Student: A phenylalanine sits midway along a target strand that pairs with the binder. The target is KdsC, a 3-deoxy-D-manno-octulosonate 8-phosphate phosphatase from Bacteroidota: MEHRIKAVLTDIDGVWTDGRIYLNDEGKSFKAFNNLDSVGVSLLRMAEIPVIIITGEDSEVIRRRAEQLKIKFVFTGARNKLLVAETILNDLDIKLEECAFIGDDLADLALLKASGFGAVPSNATEFLKSQVSNVLSRSGGNGAFREFSELVLQQCGILDQIQQLFLDKIASKNY

The starting minibinder has 63 residues: DKEYQILINAKEIDDDESLSDEDKKEVIKKLIKEAKKYIKEGKVKPDEDVYVGGFKVIIKLLN

Co-folded model of the target and the binder:
């Protein structure tokens, strides 16, 4: 039976990034993001599917990236991701089986299993891959979220329509 | 029309052992609702932190 996906929940580290931690001598950190994922977020927005960030980390880098991509809901410091997901989805009148979630590690497993469309990037451990139905071909920080976004739209039966709408928008803006 | 990002740090709520899971959900739900109310009432100022019941919510104008 086909279910429409109404929201996309995402982790950041190991999904939007390759999971590497970069620190300088002053203990400051940065993250490397992939622009392929920016279009993934845009396609979901055109489909009116909100993207919600649920991450265990609390950093300004995550807030700034979410701002660049116009993501409205960001939950940081979340250890119990399932509890947070249930709360925001209920606020949006969306059931867990109507959401998609991408995560890359053990902290994500409860939400991966509870979501209607859970996936892990190719860099996930063999154990985590064995626990989910969808293993992506792309790795975190290398287009995994973009691949996930397109699979979600495919699951909804609207990928071709949304891609054409995106292309039409580009053509109408004159380069 | 103006769109806003709502950022909630869940750490202090998640770590509070005196709260049941249901209570934790109710706290987060209140934070979301009060943030939306703050936006609707036009009270958001750039880079201003908002507190609801002692918990911080960051509300940021999206351009």
């Amino acid at each position: 039976m086909e279910h429409r996906i109404k929201a996309v929940l995402t982790d950041i580290d190991g999904v939007w990034t390759d999971g590497r931690i970069y620190l300088n001598d002053e203990g400051k950190s940065f993250k490397a993001f992939n622009n392929l994922d920016s279009v993934g977020v845009s396609l979901l927005r055109m489909a009116e599917i909100p993207v919600i960030i649920i991450t265990g980390e609390d950093s300004e880098v995550i807030r700034r990236r979410a701002e660049q991509l116009k993501i409205k809901f960001v939950f940081t410091g979340a250890r119990n991701k399932l509890l947070v997901a249930e709360t925001i989805l209920n606020d949006l009148d969306i059931k867990l089986e109507e959401c998609a979630f991408i995560g890359d590690d053990l902290a994500d497993l409860a939400l991966l299993k509870a979501s209607g469309f859970g996936a892990v990037p190719s860099n996930a451990t063999e154990f985590l891959k064995s626990q989910v139905s969808n293993v992506l071909s792309r790795s975190g920080g290398n287009g995994a979220f973009r691949e996930f976004s397109e699979l979600v739209l495919q699951q909804c039966g609207i990928l071709d329509q949304i891609q054409q709408l995106f292309l039409d928008k580009i053509a109408s803006k004159n380069y | 029309d103006k769109e806003y990002q709502i950022l909630i740090n869940a750490k202090e709520i998640d770590d509070d052992e005196s709260l049941s899971d249901e209570d934790k959900k109710e706290v987060i739900k209140k934070l979301i609702k009060e943030a939306k109310k703050y936006i609707k009432e036009g009270k958001v100022k750039p880079d201003e932190d908002v507190y609801v019941g002692g918990f911080k919510v960051i509300i940021k104008l999206l351009n």

How do they meet?

Tutor: That residue is the target's Phe75. The binder's first strand makes backbone hydrogen bonds with target Lys72, Val74 and Thr76, while its helices and third strand cover the flanks. Every structure and every effect on binding here is computed, with no experimental measurement behind it.

Student: What about changing aspartate 15 to glutamine? In the binder's first helix, it forms a salt bridge with target Arg79.

Tutor: The change is expected to make little difference. Gln15 finds no lasting partner, so the bridge seems dispensable. The starting sequence remains the working design.

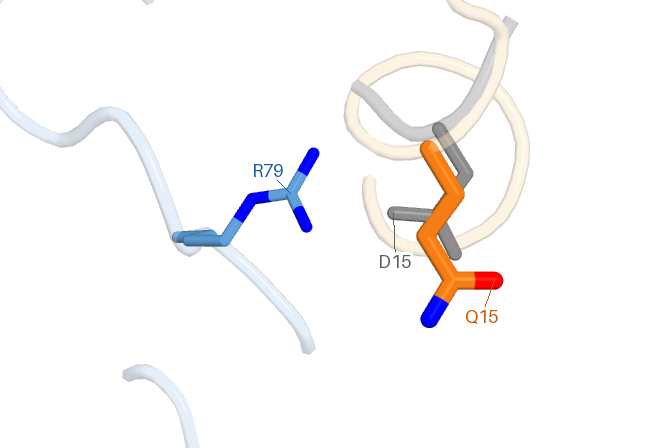
Aspartate 15 to glutamine near target Arg79, with the old side chain gray, the new one orange and target residues blue. In every panel, a dashed line is a polar contact in that particular model; the text follows the consensus of the predictions, so the two can differ.

Student: And leucine 62 to phenylalanine? This loop residue rests against target Glu67 and Lys70.

Tutor: Predicted binding holds level, so Leu62 stays. The ring touches the same residues, and either side chain can probably cover their carbon stems.

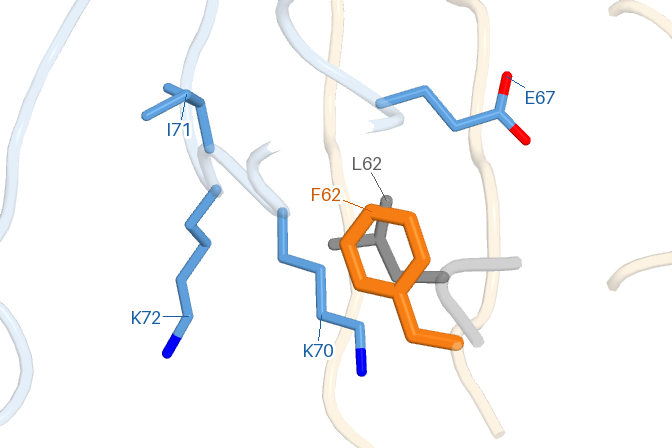
Leucine 62 to phenylalanine, with target Glu67, Lys70, Ile71 and Lys72.

Student: Aspartate 14, in the first helix, hydrogen-bonds to the backbone of target Arg79 and Asn80. What does aspartate 14 to serine do?

Tutor: It is expected neither to help nor to hurt, and is left out. Ser14 bonds to the backbone of target Gly77 and Arg79, suggesting that a small polar group can serve without a charge.

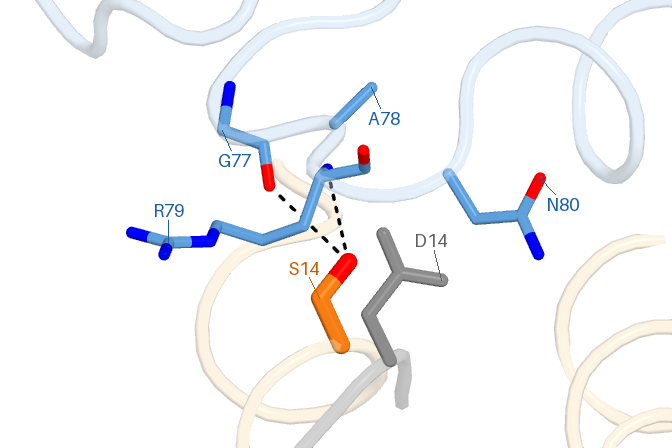
Aspartate 14 to serine, beside target Gly77, Ala78, Arg79 and Asn80.

Student: Take isoleucine 6 to methionine with lysine 29 to leucine. Ile6, on the pairing strand, lies against target Phe73; Lys29, in the second helix, only grazes target Thr87 and Asn90.

Tutor: No real shift is expected, and neither is kept. Met6 preserves the pairing and the Phe73 contact, while Leu29 reaches target Asp91. Both may be tolerated, though opposite effects could cancel.

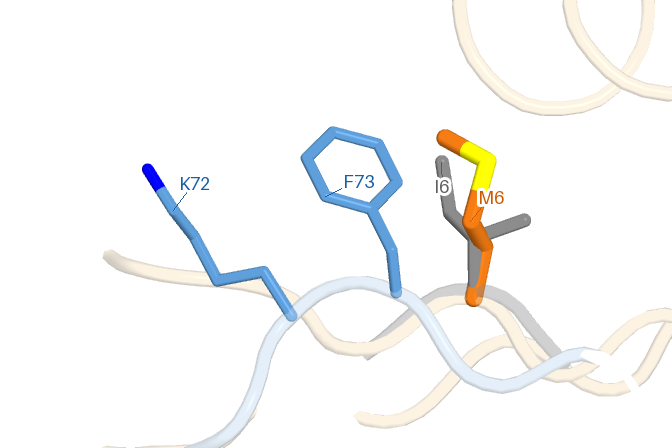
Isoleucine 6 to methionine, with target Lys72 and Phe73.

Student: How does lysine 60 to phenylalanine fare? On the third strand, the lysine touches target Glu67 and sits near target Arg63.

Tutor: This is expected to help, and it enters the working design. Phe60 lies against Arg63. The likely benefit is that two positive charges no longer crowd each other, and an arginine's flat end suits an aromatic neighbour.

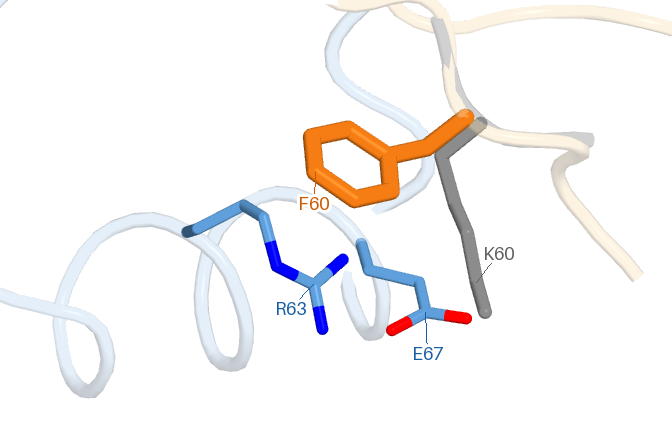
Lysine 60 to phenylalanine, with target Arg63 and Glu67.

Student: What of lysine 11 to tyrosine with lysine 29 to alanine? Lys11, in the first helix, touches target Gly77 and shares a backbone hydrogen bond with it; Lys29 brushes target Thr87.

Tutor: Together they are expected to hurt, so both are dropped. Tyr11 keeps those contacts and adds target Arg79, while Ala29 remains marginal. The contacts don't explain the loss, and neither change can be singled out.

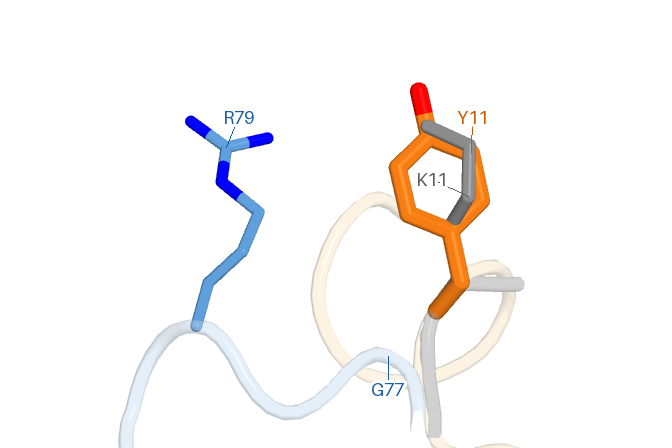
Lysine 11 to tyrosine, with target Gly77 and Arg79.

Student: Isoleucine 8 pairs with target Val74 and Thr76, and its side chain meets target Phe75. Suppose we change isoleucine 8 to phenylalanine?

Tutor: That is expected to hurt badly, so Ile8 stays. Phe8 keeps the pairing and touches both target Phe73 and Phe75. Perhaps the ring is too bulky for this space; extra contact need not mean a better fit.

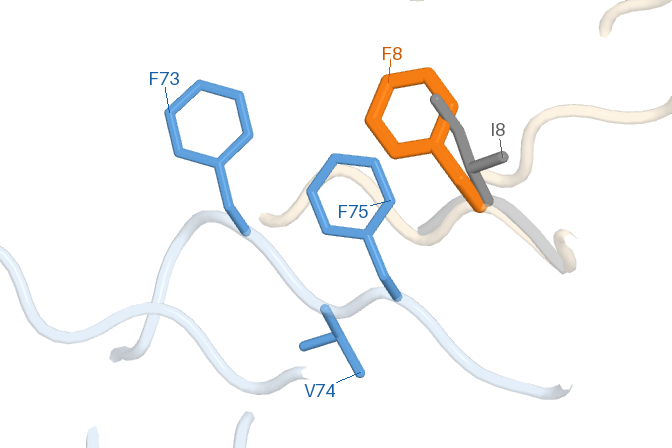
Isoleucine 8 to phenylalanine, with target Phe73, Val74 and Phe75.

Student: And lysine 29 to tyrosine, where the lysine just skims target Thr87?

Tutor: The expected effect is negligible, and the lysine remains. Tyr29 reaches target Asp91, as leucine does, but this peripheral contact appears to add little.

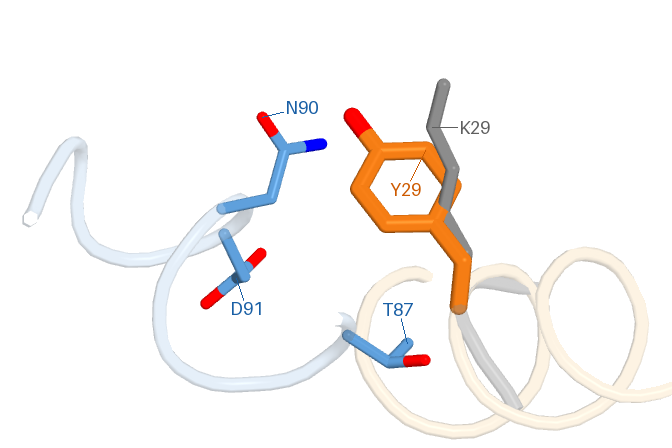
Lysine 29 to tyrosine, near target Thr87, Asn90 and Asp91.

Student: Consider leucine 61 to isoleucine with leucine 62 to phenylalanine. Leu61, on the third strand, hardly reaches target Glu67, while Leu62 leans on it and on target Lys70.

Tutor: The pair is expected to hurt and is set aside. Ile61 has no stable target contact, Phe62 keeps both neighbours, and the binder's Asn63 loses a backbone hydrogen bond to Lys70. Since Phe62 alone is neutral in the starting design, suspicion falls on Ile61 or the combination, though Phe60 is now present too.

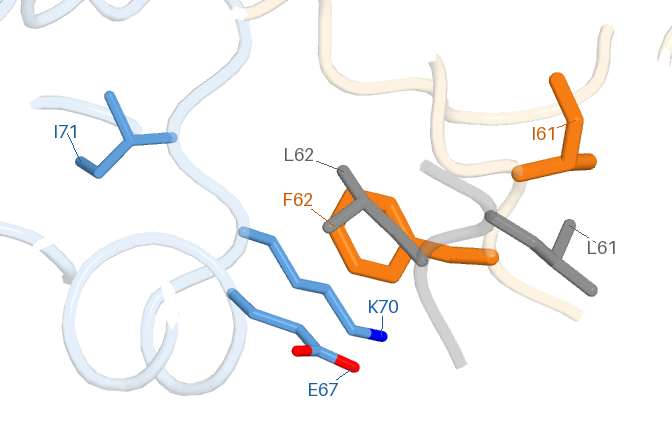
Leucine 61 to isoleucine and leucine 62 to phenylalanine, with target Glu67, Lys70 and Ile71.

Student: How about isoleucine 6 to tyrosine with alanine 10 to aspartate? Ile6 meets target Phe73; Ala10, in the first helix, touches target Ala78 and bonds through its backbone to target Thr76.

Tutor: This design is expected to hurt binding severely and is not kept. Both positions retain their contacts, but the binder's Ile32 loses target Ile88. A charge in a largely nonpolar spot could be costly, as could the bulky tyrosine; their effects can't be separated.

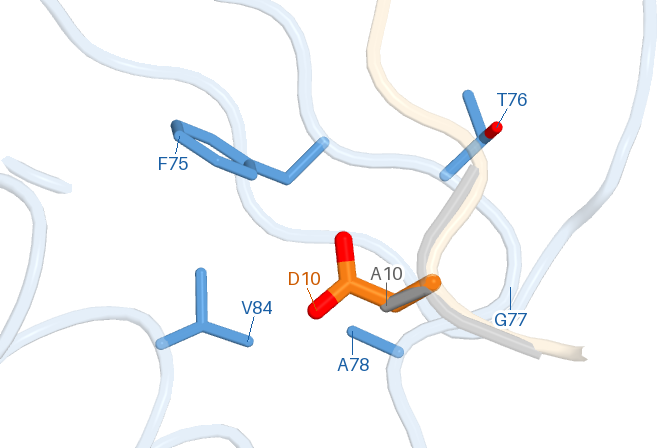
Alanine 10 to aspartate, with target Phe75, Thr76, Gly77, Ala78 and Val84.

Student: What happens with just isoleucine 6 to leucine, at that same contact with target Phe73?

Tutor: It is expected to hurt, so Ile6 remains. Leu6 has the same pairing and neighbour, leaving the cause unclear. Side-chain shape may matter, but isoleucine's branching can hardly be essential, since the design with methionine holds level.

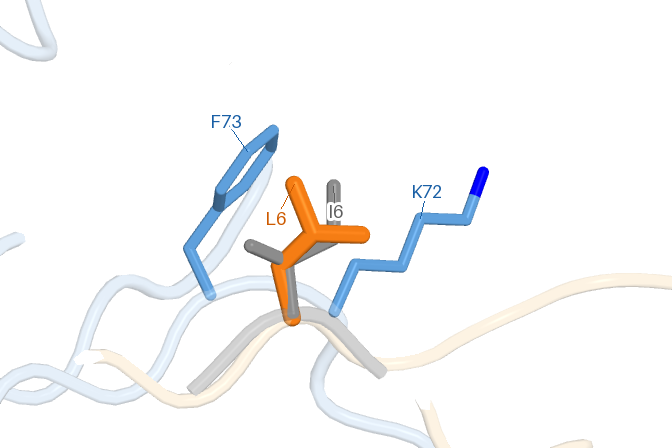
Isoleucine 6 to leucine, with target Lys72 and Phe73.

Student: Lysine 36, in the second helix, forms a salt bridge with target Asp91. What about lysine 36 to arginine?

Tutor: Predicted binding is essentially unchanged, and Lys36 stays. Arg36 makes the same bridge, so either positive group seems adequate.

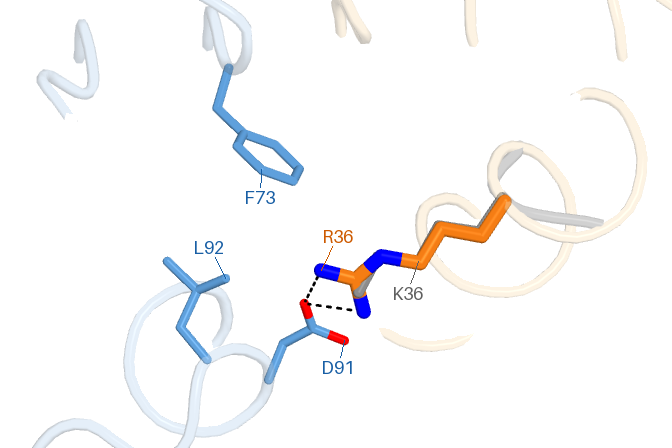
Lysine 36 to arginine, with target Phe73, Asp91 and Leu92.

Student: And phenylalanine 60 to tyrosine, where the ring lies against target Arg63?

Tutor: Little is expected to change, so we keep Phe60. Tyr60 sits against the same arginine, and its hydroxyl finds no new partner. The uncharged ring is probably what counts.

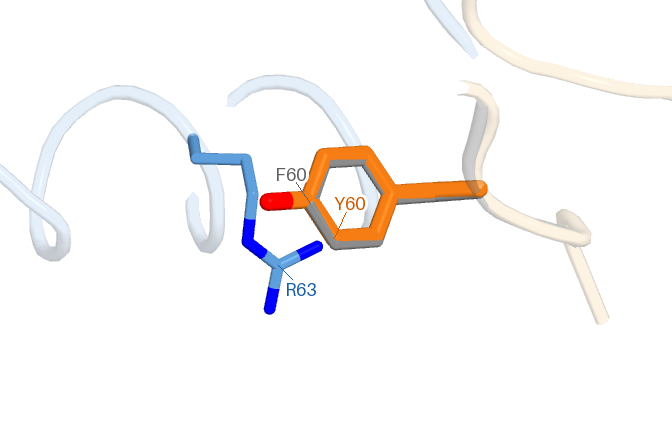
Phenylalanine 60 to tyrosine, beside target Arg63.

Student: Take leucine 7 to tyrosine with alanine 10 to methionine. Leu7, on the pairing strand, touches target Arg63 and Val74; Ala10 sits against target Ala78.

Tutor: These are expected to help, and both join the working design. Tyr7 keeps its neighbours and adds packing and a hydrogen bond with target Thr76, while Met10 extends to target Val84. The binder's Lys11 loses target Gly77, and its Ile32 loses target Ile88. Fuller packing plausibly outweighs those losses, but the credit belongs to the pair.

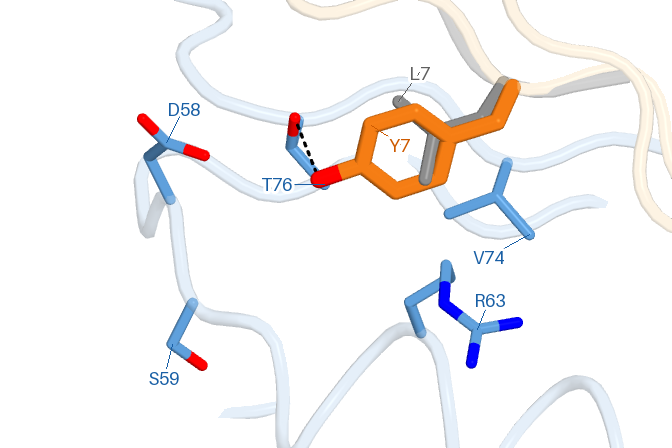
Leucine 7 to tyrosine, with target Asp58, Ser59, Arg63, Val74 and Thr76.

Student: What about aspartate 14 to isoleucine with leucine 62 to histidine? Asp14 now hydrogen-bonds with target Arg79, and Leu62 covers target Glu67 and Lys70.

Tutor: They are expected to hurt greatly, and neither is adopted. Ile14 touches target Val84 and gives up the Arg79 bonds, while His62 retains only Lys70. The binder's Tyr7 and Met10 also shift contacts. Losing a polar anchor that serine can supply may be responsible, but histidine could contribute too.

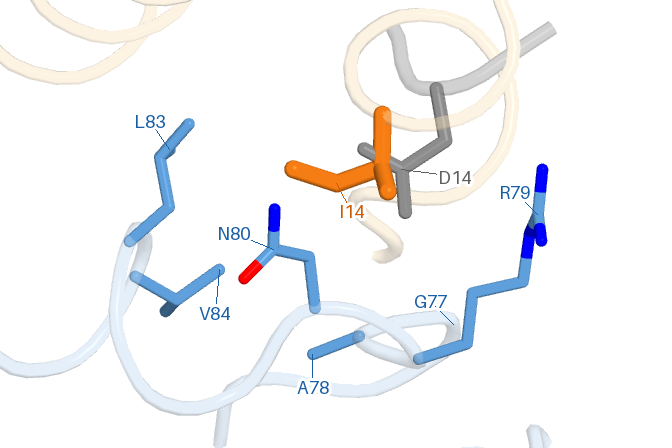
Aspartate 14 to isoleucine, with target Gly77, Ala78, Arg79, Asn80, Leu83 and Val84.

Student: And tyrosine 7 to phenylalanine? The tyrosine touches target Arg63, Val74 and Thr76, and hydrogen-bonds to that threonine.

Tutor: The change is expected to be neutral, so Tyr7 stays. Phe7 keeps the packing without the hydrogen bond, implying that the hydroxyl contributes little.

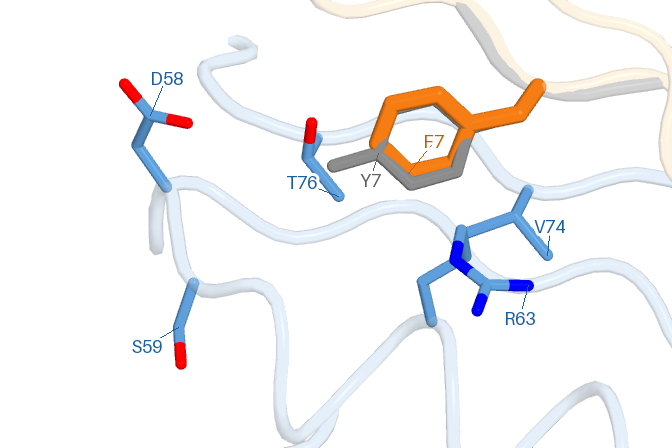
Tyrosine 7 to phenylalanine, with target Asp58, Ser59, Arg63, Val74 and Thr76.

Student: Which design comes out best overall?

Tutor: The one carrying lysine 60 to phenylalanine, leucine 7 to tyrosine and alanine 10 to methionine. It is predicted to bind better than the start, with a confidently modelled interface: DKEYQIYINMKEIDDDESLSDEDKKEVIKKLIKEAKKYIKEGKVKPDEDVYVGGFKVIIFLLN

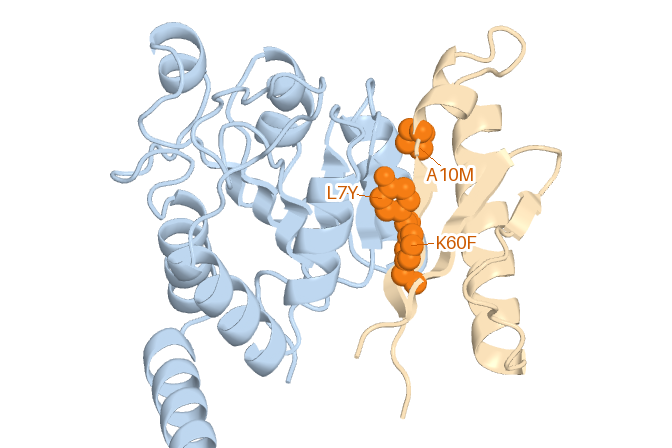
The whole final complex, with the target pale blue, the binder pale orange and the changed side chains as orange spheres.

Student: So what does this target want from a binder?

Tutor: The predictions favor a strand paired along target Lys72 to Thr76, with isoleucines at binder positions 6 and 8 against target Phe73 and Phe75. They favor an aromatic ring at binder position 60, beside target Arg63, and the combination of a ring at 7 with methionine at 10, which reaches target Ala78 and Val84. Either phenylalanine or tyrosine serves for those rings.

Less firmly, they favor a small polar residue at binder position 14, bonding to the target backbone around Arg79, and a hydrophobic one at 62. Binder positions 15 and 29 appear more forgiving, and 36 accepts lysine or arginine opposite target Asp91.

On the binder, they argue against lysine at 60, phenylalanine at 8 and leucine at 6. Tyr6 with Asp10, Ile14 with His62, Tyr11 with Ala29, and Ile61 with Phe62 are also disfavored, though only as pairs.